# Design review: a minibinder for molybdopterin adenylyltransferase

The target was molybdopterin adenylyltransferase.

Target sequence: MNNTKIGIITVSDRSSRGERDDLSGPEIKKWSEKMNFTVVEEVIIPDEADVIKKTLIELSDKGIDLILTTGGTGFAPRDVTPEATRAVIEREAPGFAEVMRMRSLQITPHAMLSRAVSGIRKNTLIINLPGSPKGARENLEFIESAIPHAVKLLKNEVKDCAEEMKKTHA

Starting binder: MRRYFVVILNLNPSAPDPRRRRALVSVYDEDGDEVASRLAPYRPPTRAGLRAYRRIARRLLAAQ

Predicted starting complex, target first:
């Protein structure tokens, strides 16, 4: 068994101040359970670049396999999640964010306004999701088929990840 | 007029017994350094639950 450990970060000034429900974190947790992943961290933080950066660093330093953020990817002045994410990743992994925007464009042209980032720090895959619960769930559905293999590759646990990919998704 | 930020960490997010779920409410300064924190019972992230955490954060700040 390969037990993927996941951290969920809700980035929201209003939720962190008790002014608005966090509906997106629970949606991501539901998705994680469907995937048989283990949620090892759930955190609600404000739209502050330094707090976001420290949180991403702490979770990846703990050896969490996948970090999913929700919120802060649009054009509002305090939307800084992509910039904070770029500041801490060591390698870009842009395919996830690209697929999310491409597939979302088939639903709404407003998808072109997403500034979401996906990348790698140490052995952790980090993916920014939209702030709405519907957007977060839909975007996860677009990319979920690739996530188990991406995590296995980063763990260096299976020498035949390329052969598994050929067998399943070639 | 010092700004502060609240971070809410769900401890034991996979625990099956909800009474074992706890939250850590932490207050941070502008530089991202923790000023104070307190354990609290876990609350769902509804507005009511999040307001309960806000009350804790305000008490922590008042004690500074």
């Amino acid at each position: 068994m390969n037990n993927t450990k996941i951290g969920i970060i809700t980035v929201s000034d209003r939720s962190s101040r008790g002014e608005r429900d966090d509906l997106s974190g629970p949606e991501i947790k539901k998705w994680s359970e469907k995937m048989n992943f283990t949620v090892v961290e759930e955190v609600i933080i404000p739209d502050e670049a330094d707090v976001i950066k420290k949180t991403l660093i702490e979770l990846s330093d703990k050896g969490i396999d996948l970090i999913l953020t929700t919120g802060g990817t649009g054009f509002a002045p305090r939307d800084v999640t992509p910039e904070a994410t770029r500041a801490v990743i060591e390698r870009e992994a842009p395919g996830f964010a690209e697929v999310m925007r491409m597939r979302s464009l088939q639903i709404t042209p407003h998808a072109m306004l997403s500034r979401a980032v996906s990348g790698i720090r140490k052995n952790t895959l980090i993916i920014n999701l939209p702030g709405s619960p519907k957007g977060a769930r839909e975007n996860l559905e677009f990319i979920e088929s690739a996530i188990p293999h991406a995590v296995k590759l980063l763990k260096n646990e299976v020498k035949d990840c390329a052969e598994e990919m050929k067998k399943t998704h070639a | 007029m010092r700004r502060y930020f609240v971070v809410i960490l769900n401890l034991n997010p996979s625990a099956p017994d909800p009474r074992r779920r706890r939250a850590l409410v932490s207050v941070y300064d502008e530089d991202g350094d923790e000023v104070a924190s307190r354990l609290a019972p876990y609350r769902p992230p509804t507005r009511a639950g999040l307001r309960a955490y806000r009350r804790i954060a305000r008490r922590l700040l008042a004690a500074q």

Every structure and binding outcome here came from computational prediction, not from measurement.

## The binder's first strand, helix and loops

Round 1 paired Asp31Pro with Leu50Met. In the starting design, which served as the baseline, loop residue Asp31 grazed the target's Lys54, and Leu50 in the helix lay against its Ser15 and Gly18. Predicted binding was much weaker. Pro31 rested on the target's Asp50, while Met50 kept Gly18 and traded Ser15 for Ser16 and Ile44. A stiffer loop or a poorer fit at the helix could have been responsible.

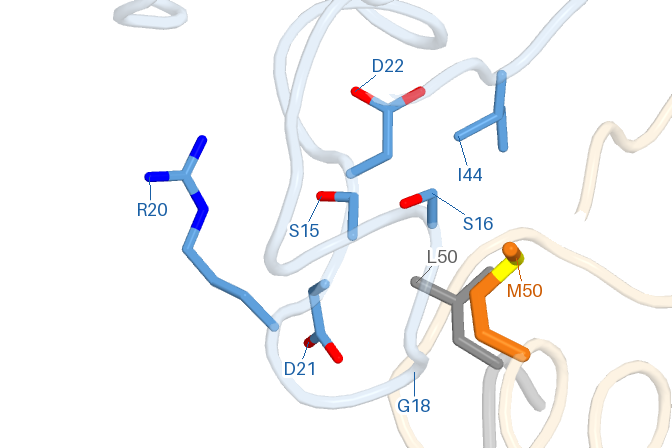
Leu50Met near the target's Ser15, Ser16, Gly18 and Ile44, with the old side chain gray, the new one orange and target residues blue. Here and below, any dashes link polar atoms that lie close in one sampled model; the text goes by what most predictions agree on, which may be fewer bonds.

Round 2 made the replacement Val6Gln in the first strand, where valine lightly brushed the target's Ser16, Ile44, Ile45 and Pro46. The variant fell far behind in the prediction and could not be placed reliably on the target. A long polar side chain probably suited this largely nonpolar spot less well than valine, which also favors strand structure.

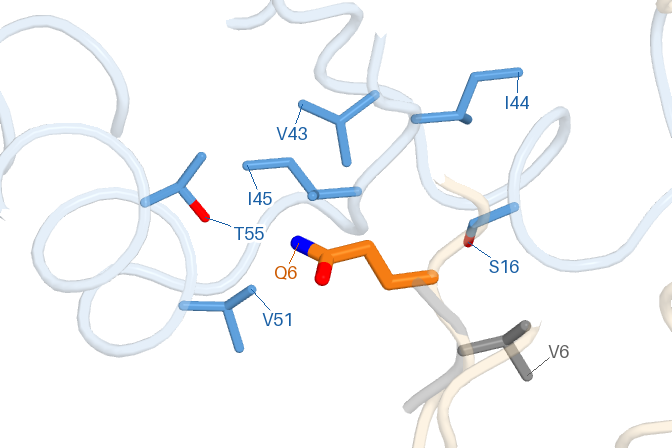
Val6Gln overlaid on the baseline pose, near the target's Ser16, Ile44 and Ile45.

In round 3, Arg54Ala shortened a helix residue that lay against the target's Arg17 and hydrogen-bonded to its backbone. Predicted binding was essentially unchanged, and the baseline stayed. Alanine only skimmed Arg17 and Gly18, so the arginine's contacts appeared dispensable.

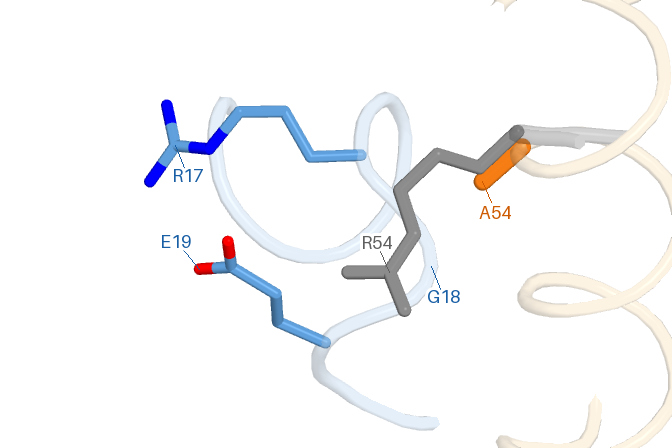
Arg54Ala beside the target's Arg17, Gly18 and Glu19.

Round 4 tested Leu50Asp at the helix's contact with the target's Ser15 and Gly18. The prediction put it far behind, with no dependable binding arrangement. Aspartate removed nonpolar surface and would have brought negative charge near the target's Asp21 and Asp22, both plausible costs.

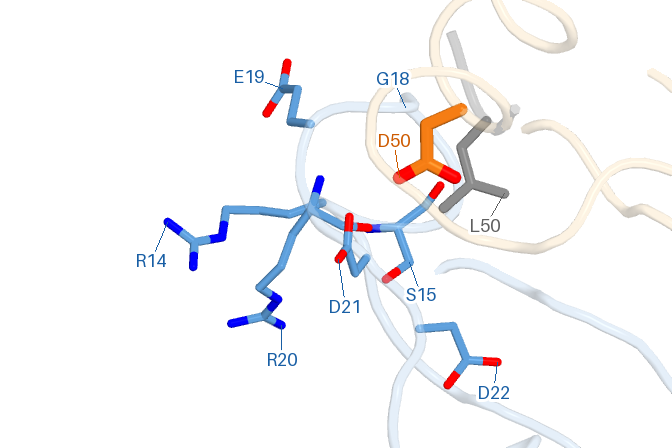
Leu50Asp overlaid on the baseline pose, near the target's Ser15, Gly18, Asp21 and Asp22.

Round 5 combined Ile8Leu and Arg54Gln. The binder's Ile8 made a backbone hydrogen bond with the target's Ile44, and its Arg54 contacted the target's Arg17. Predicted binding weakened. Gln54 still leaned on Arg17 and now bonded to the backbone of the target's Ser16, while Leu8 lost its bond and touched the target's Val43. The backbone bond to the target's Glu42 moved from Asn10 to Leu9, and Val7 left the target's Ile45. This suggested that the strand had slipped, though neither replacement was isolated here.

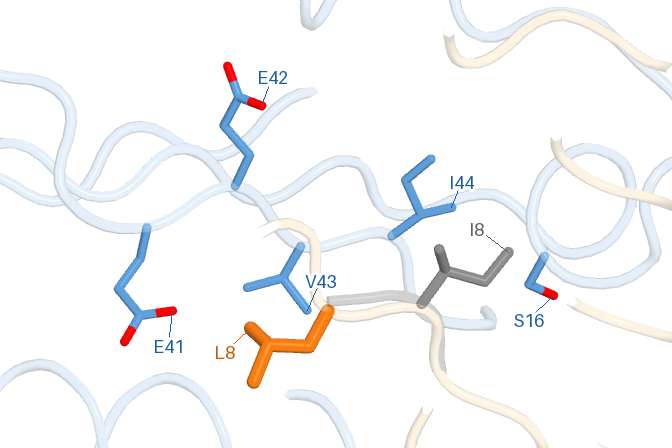
Ile8Leu beside the target's Glu42, Val43 and Ile44.

Round 6 tried Leu50Ile, an isomer of the leucine lying on the target's Ser15 and Gly18. Binding was predicted to be much weaker. Ile50 touched the target's Gly18 and Ile44, and the binder's Arg47 gained a salt bridge with Asp21, but the first strand lost its backbone bonds to Ile44 and Glu42. Branching close to the backbone may have reseated the helix at the strand's expense.

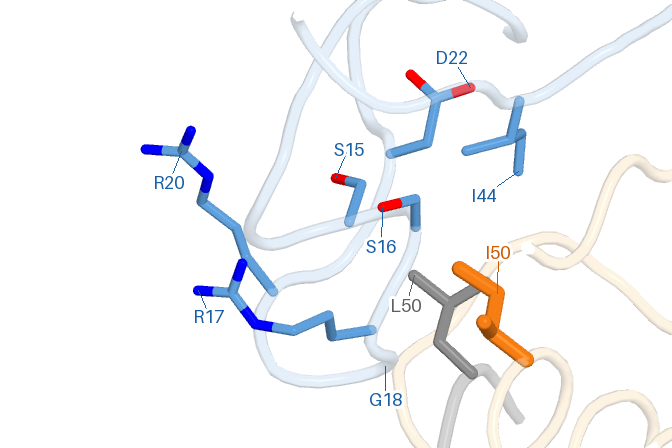
Leu50Ile among the target's Ser15, Gly18 and Ile44.

Round 7 took Ile8Leu alone, again at the backbone pairing with the target's Ile44. It came out far behind in the prediction. Leu8 merely grazed the target's Glu41 to Val43, the binder's Phe5 left Pro46 and Glu48 for Ser16, and its Val7 lost Ile45. Leucine's lower preference for strands may have loosened the pairing, showing how a side chain can matter even where the contact is through the backbone.

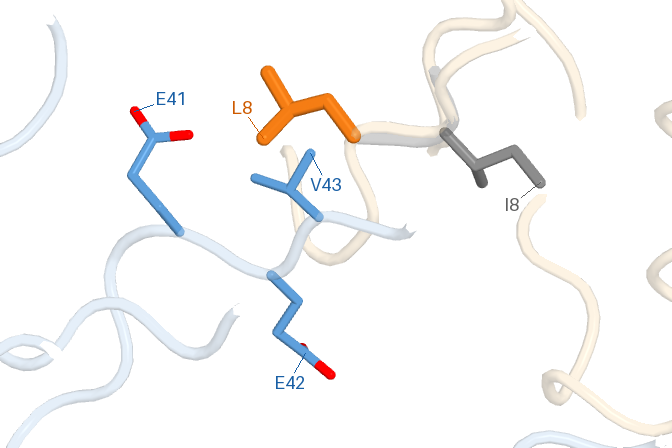
Ile8Leu near the target's Glu41, Glu42 and Val43, with the earlier binder overlaid on the new pose.

In round 8, Leu50Arg put a long cationic side chain where leucine met the target's Ser15 and Gly18. Predicted binding dropped sharply, and the complex had no well-defined arrangement. With either charge and even an isomer faring badly, the site seemed to need leucine's shape as well as its nonpolar character.

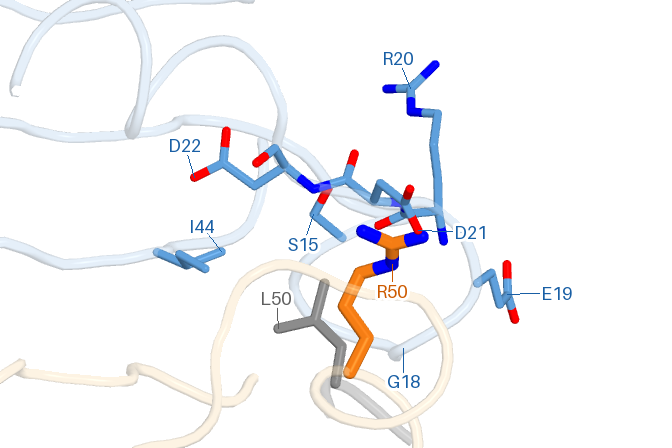
Leu50Arg overlaid on the baseline pose, near the target's Ser15, Gly18, Asp21 and Asp22.

## The target's strand and the loops nearby

Round 9 joined Leu9Phe with Glu30Gly. Leu9, in the binder's first strand, rested on the target's Val43, while loop residue Glu30 had no consistent contact with the target. The pair came out behind in the prediction. Phe9 still rested on Val43 and Gly30 stayed clear of the target, so the contacts did not explain the loss.

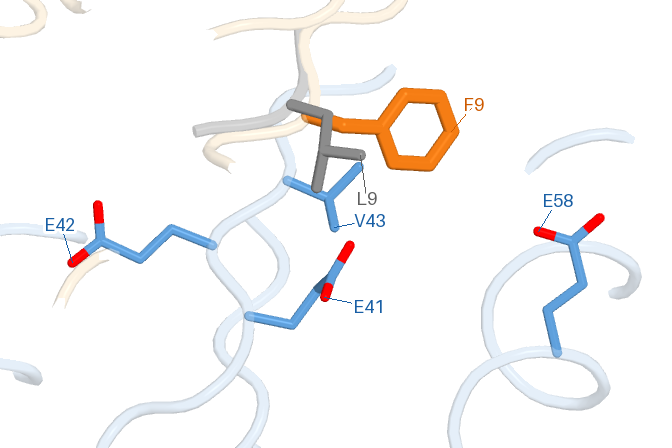
Leu9Phe near the target's Glu41, Val43 and Glu58.

Round 10 introduced Pro45Lys in the loop before the binder's helix. Proline lay against the target's Asp22 and Pro26 and shared a backbone hydrogen bond with Asp22. Predicted binding was weaker. Yet lysine kept those contacts, reached the target's Ile44 and formed salt bridges with Asp22 and Glu42. Losing proline's rigidity may have cost more than the added contacts returned.

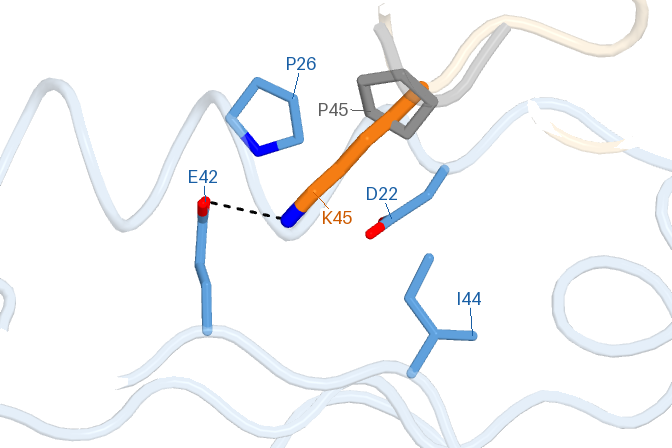
Pro45Lys among the target's Asp22, Pro26, Glu42 and Ile44.

Round 11 applied Leu9Phe by itself, over the target's Val43. It ran about level with the baseline in the prediction and was not kept. The Val43 contact persisted, and the binder's Tyr28 picked up the target's Val51. The ring seemed tolerated, which pointed to Glu30Gly, alone or in combination, as the liability in round 9.

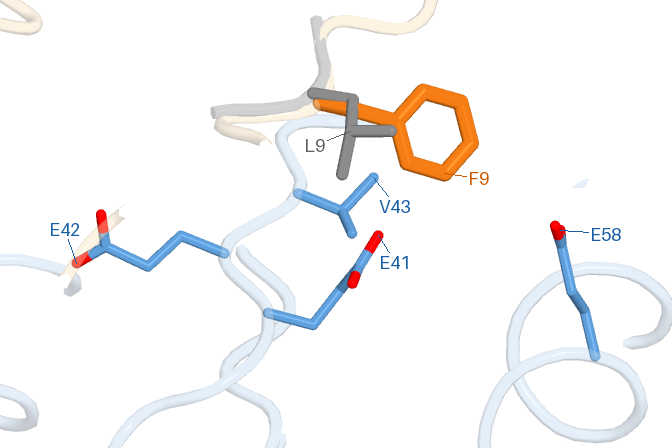
Leu9Phe beside the target's Val43, with Glu41 and Glu58 nearby.

Round 12 made Phe5Ile, at a strand residue lying on the target's Pro46 and Glu48. The variant fell behind in the prediction. Isoleucine kept Pro46 but exchanged Glu48 for Val51. The broad aromatic ring probably covered this target loop better.

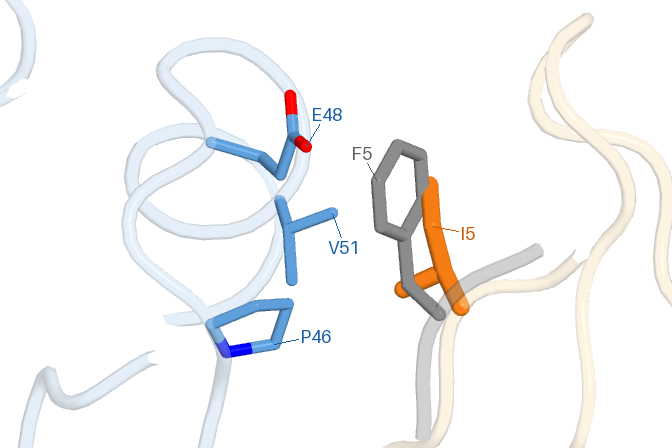
Phe5Ile near the target's Pro46, Glu48 and Val51.

In round 13, Pro45Asp replaced the proline that contacted the target's Asp22 and Pro26. Predicted binding declined. The backbone bond and packing survived, but the new carboxylate sat close to that of Asp22. Repulsion may have contributed, although lysine had also lost ground, making the missing proline ring the likelier shared cause.

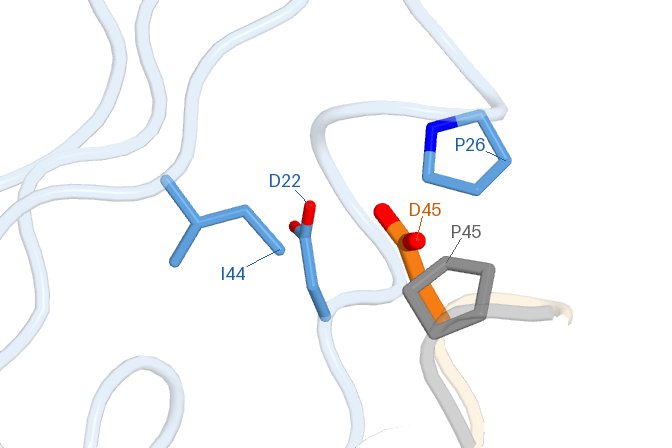
Pro45Asp beside the target's Asp22, Pro26 and Ile44.

## Both sides of the strand pairing and the adjoining contacts

Round 14 tested Leu9Arg, where leucine rested on the target's Val43. Predicted binding was much stronger, and this variant became the baseline. Arginine kept the Val43 contact and formed salt bridges with the target's Glu41 and Glu58, despite lying near its positive Lys62. The side chain's hydrocarbon stem apparently did leucine's job, while its charged tip engaged acids that neither leucine nor phenylalanine could pair with.

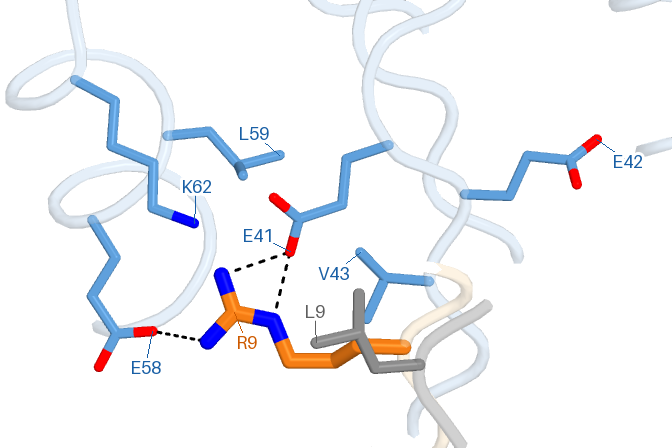
Leu9Arg among the target's Glu41, Val43, Glu58 and Lys62.

Round 15 repeated Leu50Arg on the new baseline, in which leucine touched the target's Ser15, Gly18 and Asp21. It finished far behind in the prediction, again without a reliable placement. Arg9 evidently could not offset what was probably a poor fit at the helix.

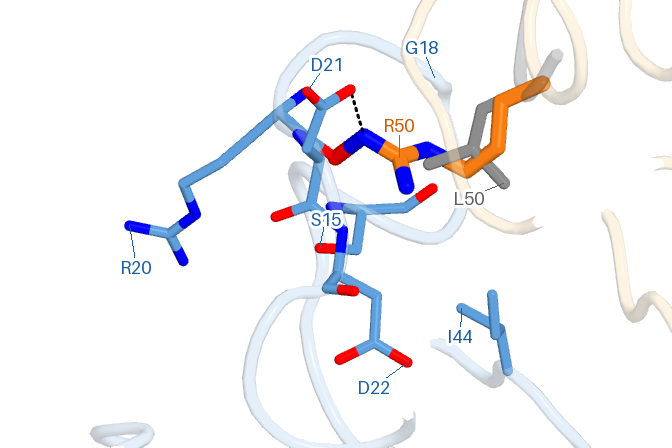
Leu50Arg overlaid on the baseline pose, near the target's Ser15, Gly18 and Asp21.

Round 16 combined Arg9Lys with Gly32Thr. Arg9 lay on the target's Val43 and paired with its Glu41 and Glu58, while loop residue Gly32 only brushed its Asp50, Val51 and Lys54. Predicted binding strengthened, and both replacements entered the baseline. Lys9 kept Val43 and Glu58 but gave up Glu41. Thr32 settled against Asp50 and Val51, with a backbone hydrogen bond to the target's Lys54. The binder's Phe5 also reached Val51, while its Asp33 lost a salt bridge to Lys54. Fuller packing around Val51 may have helped, but neither replacement could be credited alone.

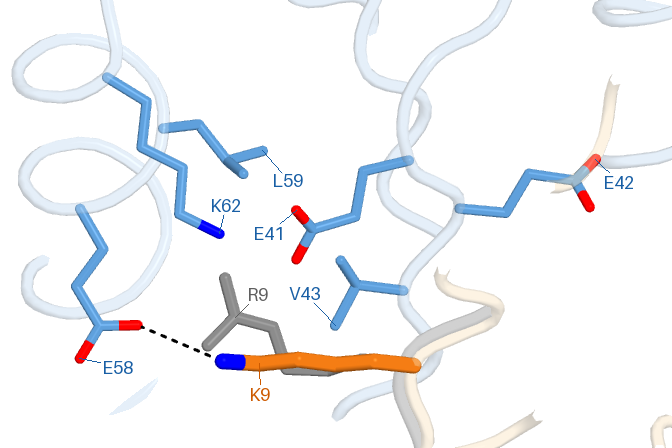
Arg9Lys among the target's Glu41, Val43, Glu58 and Lys62.

Round 17 tried Thr32Ile, where threonine touched the target's Asp50 and Val51 and bonded through its backbone to Lys54. The prediction showed no real change, so threonine stayed. Isoleucine retained that bond and lay against Asp50 and Lys54, suggesting that threonine's hydroxyl was not essential.

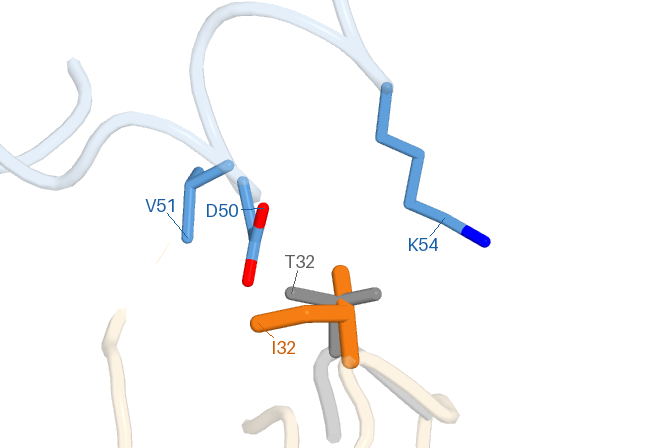
Thr32Ile beside the target's Asp50, Val51 and Lys54.

Round 18 made Asn10Arg, at a strand residue hydrogen-bonded to the target's Glu42 through both backbone and side chain. It came out ahead in the prediction and became the baseline. Arginine preserved the backbone bond, lay along Glu42 and formed a salt bridge with it. The binder's Tyr42 also bonded to that glutamate, its Leu11 met the target's Glu41 as Pro13 left it, and its Asn12 gained a backbone bond to Val40. Complementary charge and a longer strand pairing probably accounted for the gain.

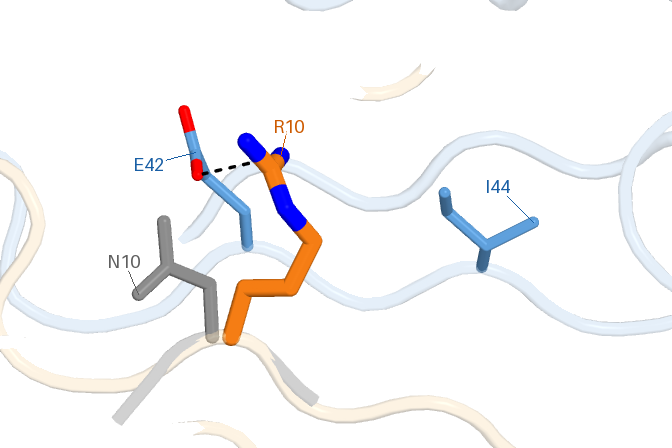
Asn10Arg beside the target's Glu42 and Ile44.

## The interface as a whole

The best design carried Leu9Lys, Asn10Arg and Gly32Thr. Its modelled interface was confident, and its predicted binding was much stronger than that of the starting design.

Final binder: MRRYFVVIKRLNPSAPDPRRRRALVSVYDEDTDEVASRLAPYRPPTRAGLRAYRRIARRLLAAQ

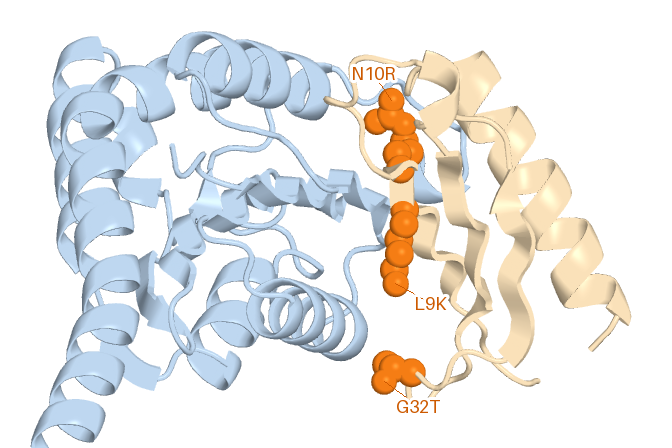
The final complex, with the target pale blue, the binder pale orange and side chains that differ from the start as orange spheres.

The predictions favored a binder strand paired along the target's Val40 to Ile44, with backbone bonds from binder positions 8, 10 and 12. They preferred isoleucine to leucine at position 8, valine to glutamine at 6, and an aromatic ring at 5 over the target's Pro46 and Glu48. Long positive side chains suited the acids along this strand: lysine or arginine at 9, crossing Val43 toward Glu58, and arginine at 10 against Glu42.

Beyond the strand, the predictions favored leucine at binder position 50 against the target's Ser15 and proline at 45 against its Asp22 and Pro26. Threonine or isoleucine served at 32 near the target's Asp50, and the binder's Arg54 could be shortened to alanine with little effect. The changes to avoid were those that disturbed the strand pairing, put charge or early branching at 50, or exchanged Pro45 for a charged residue, even one that added salt bridges.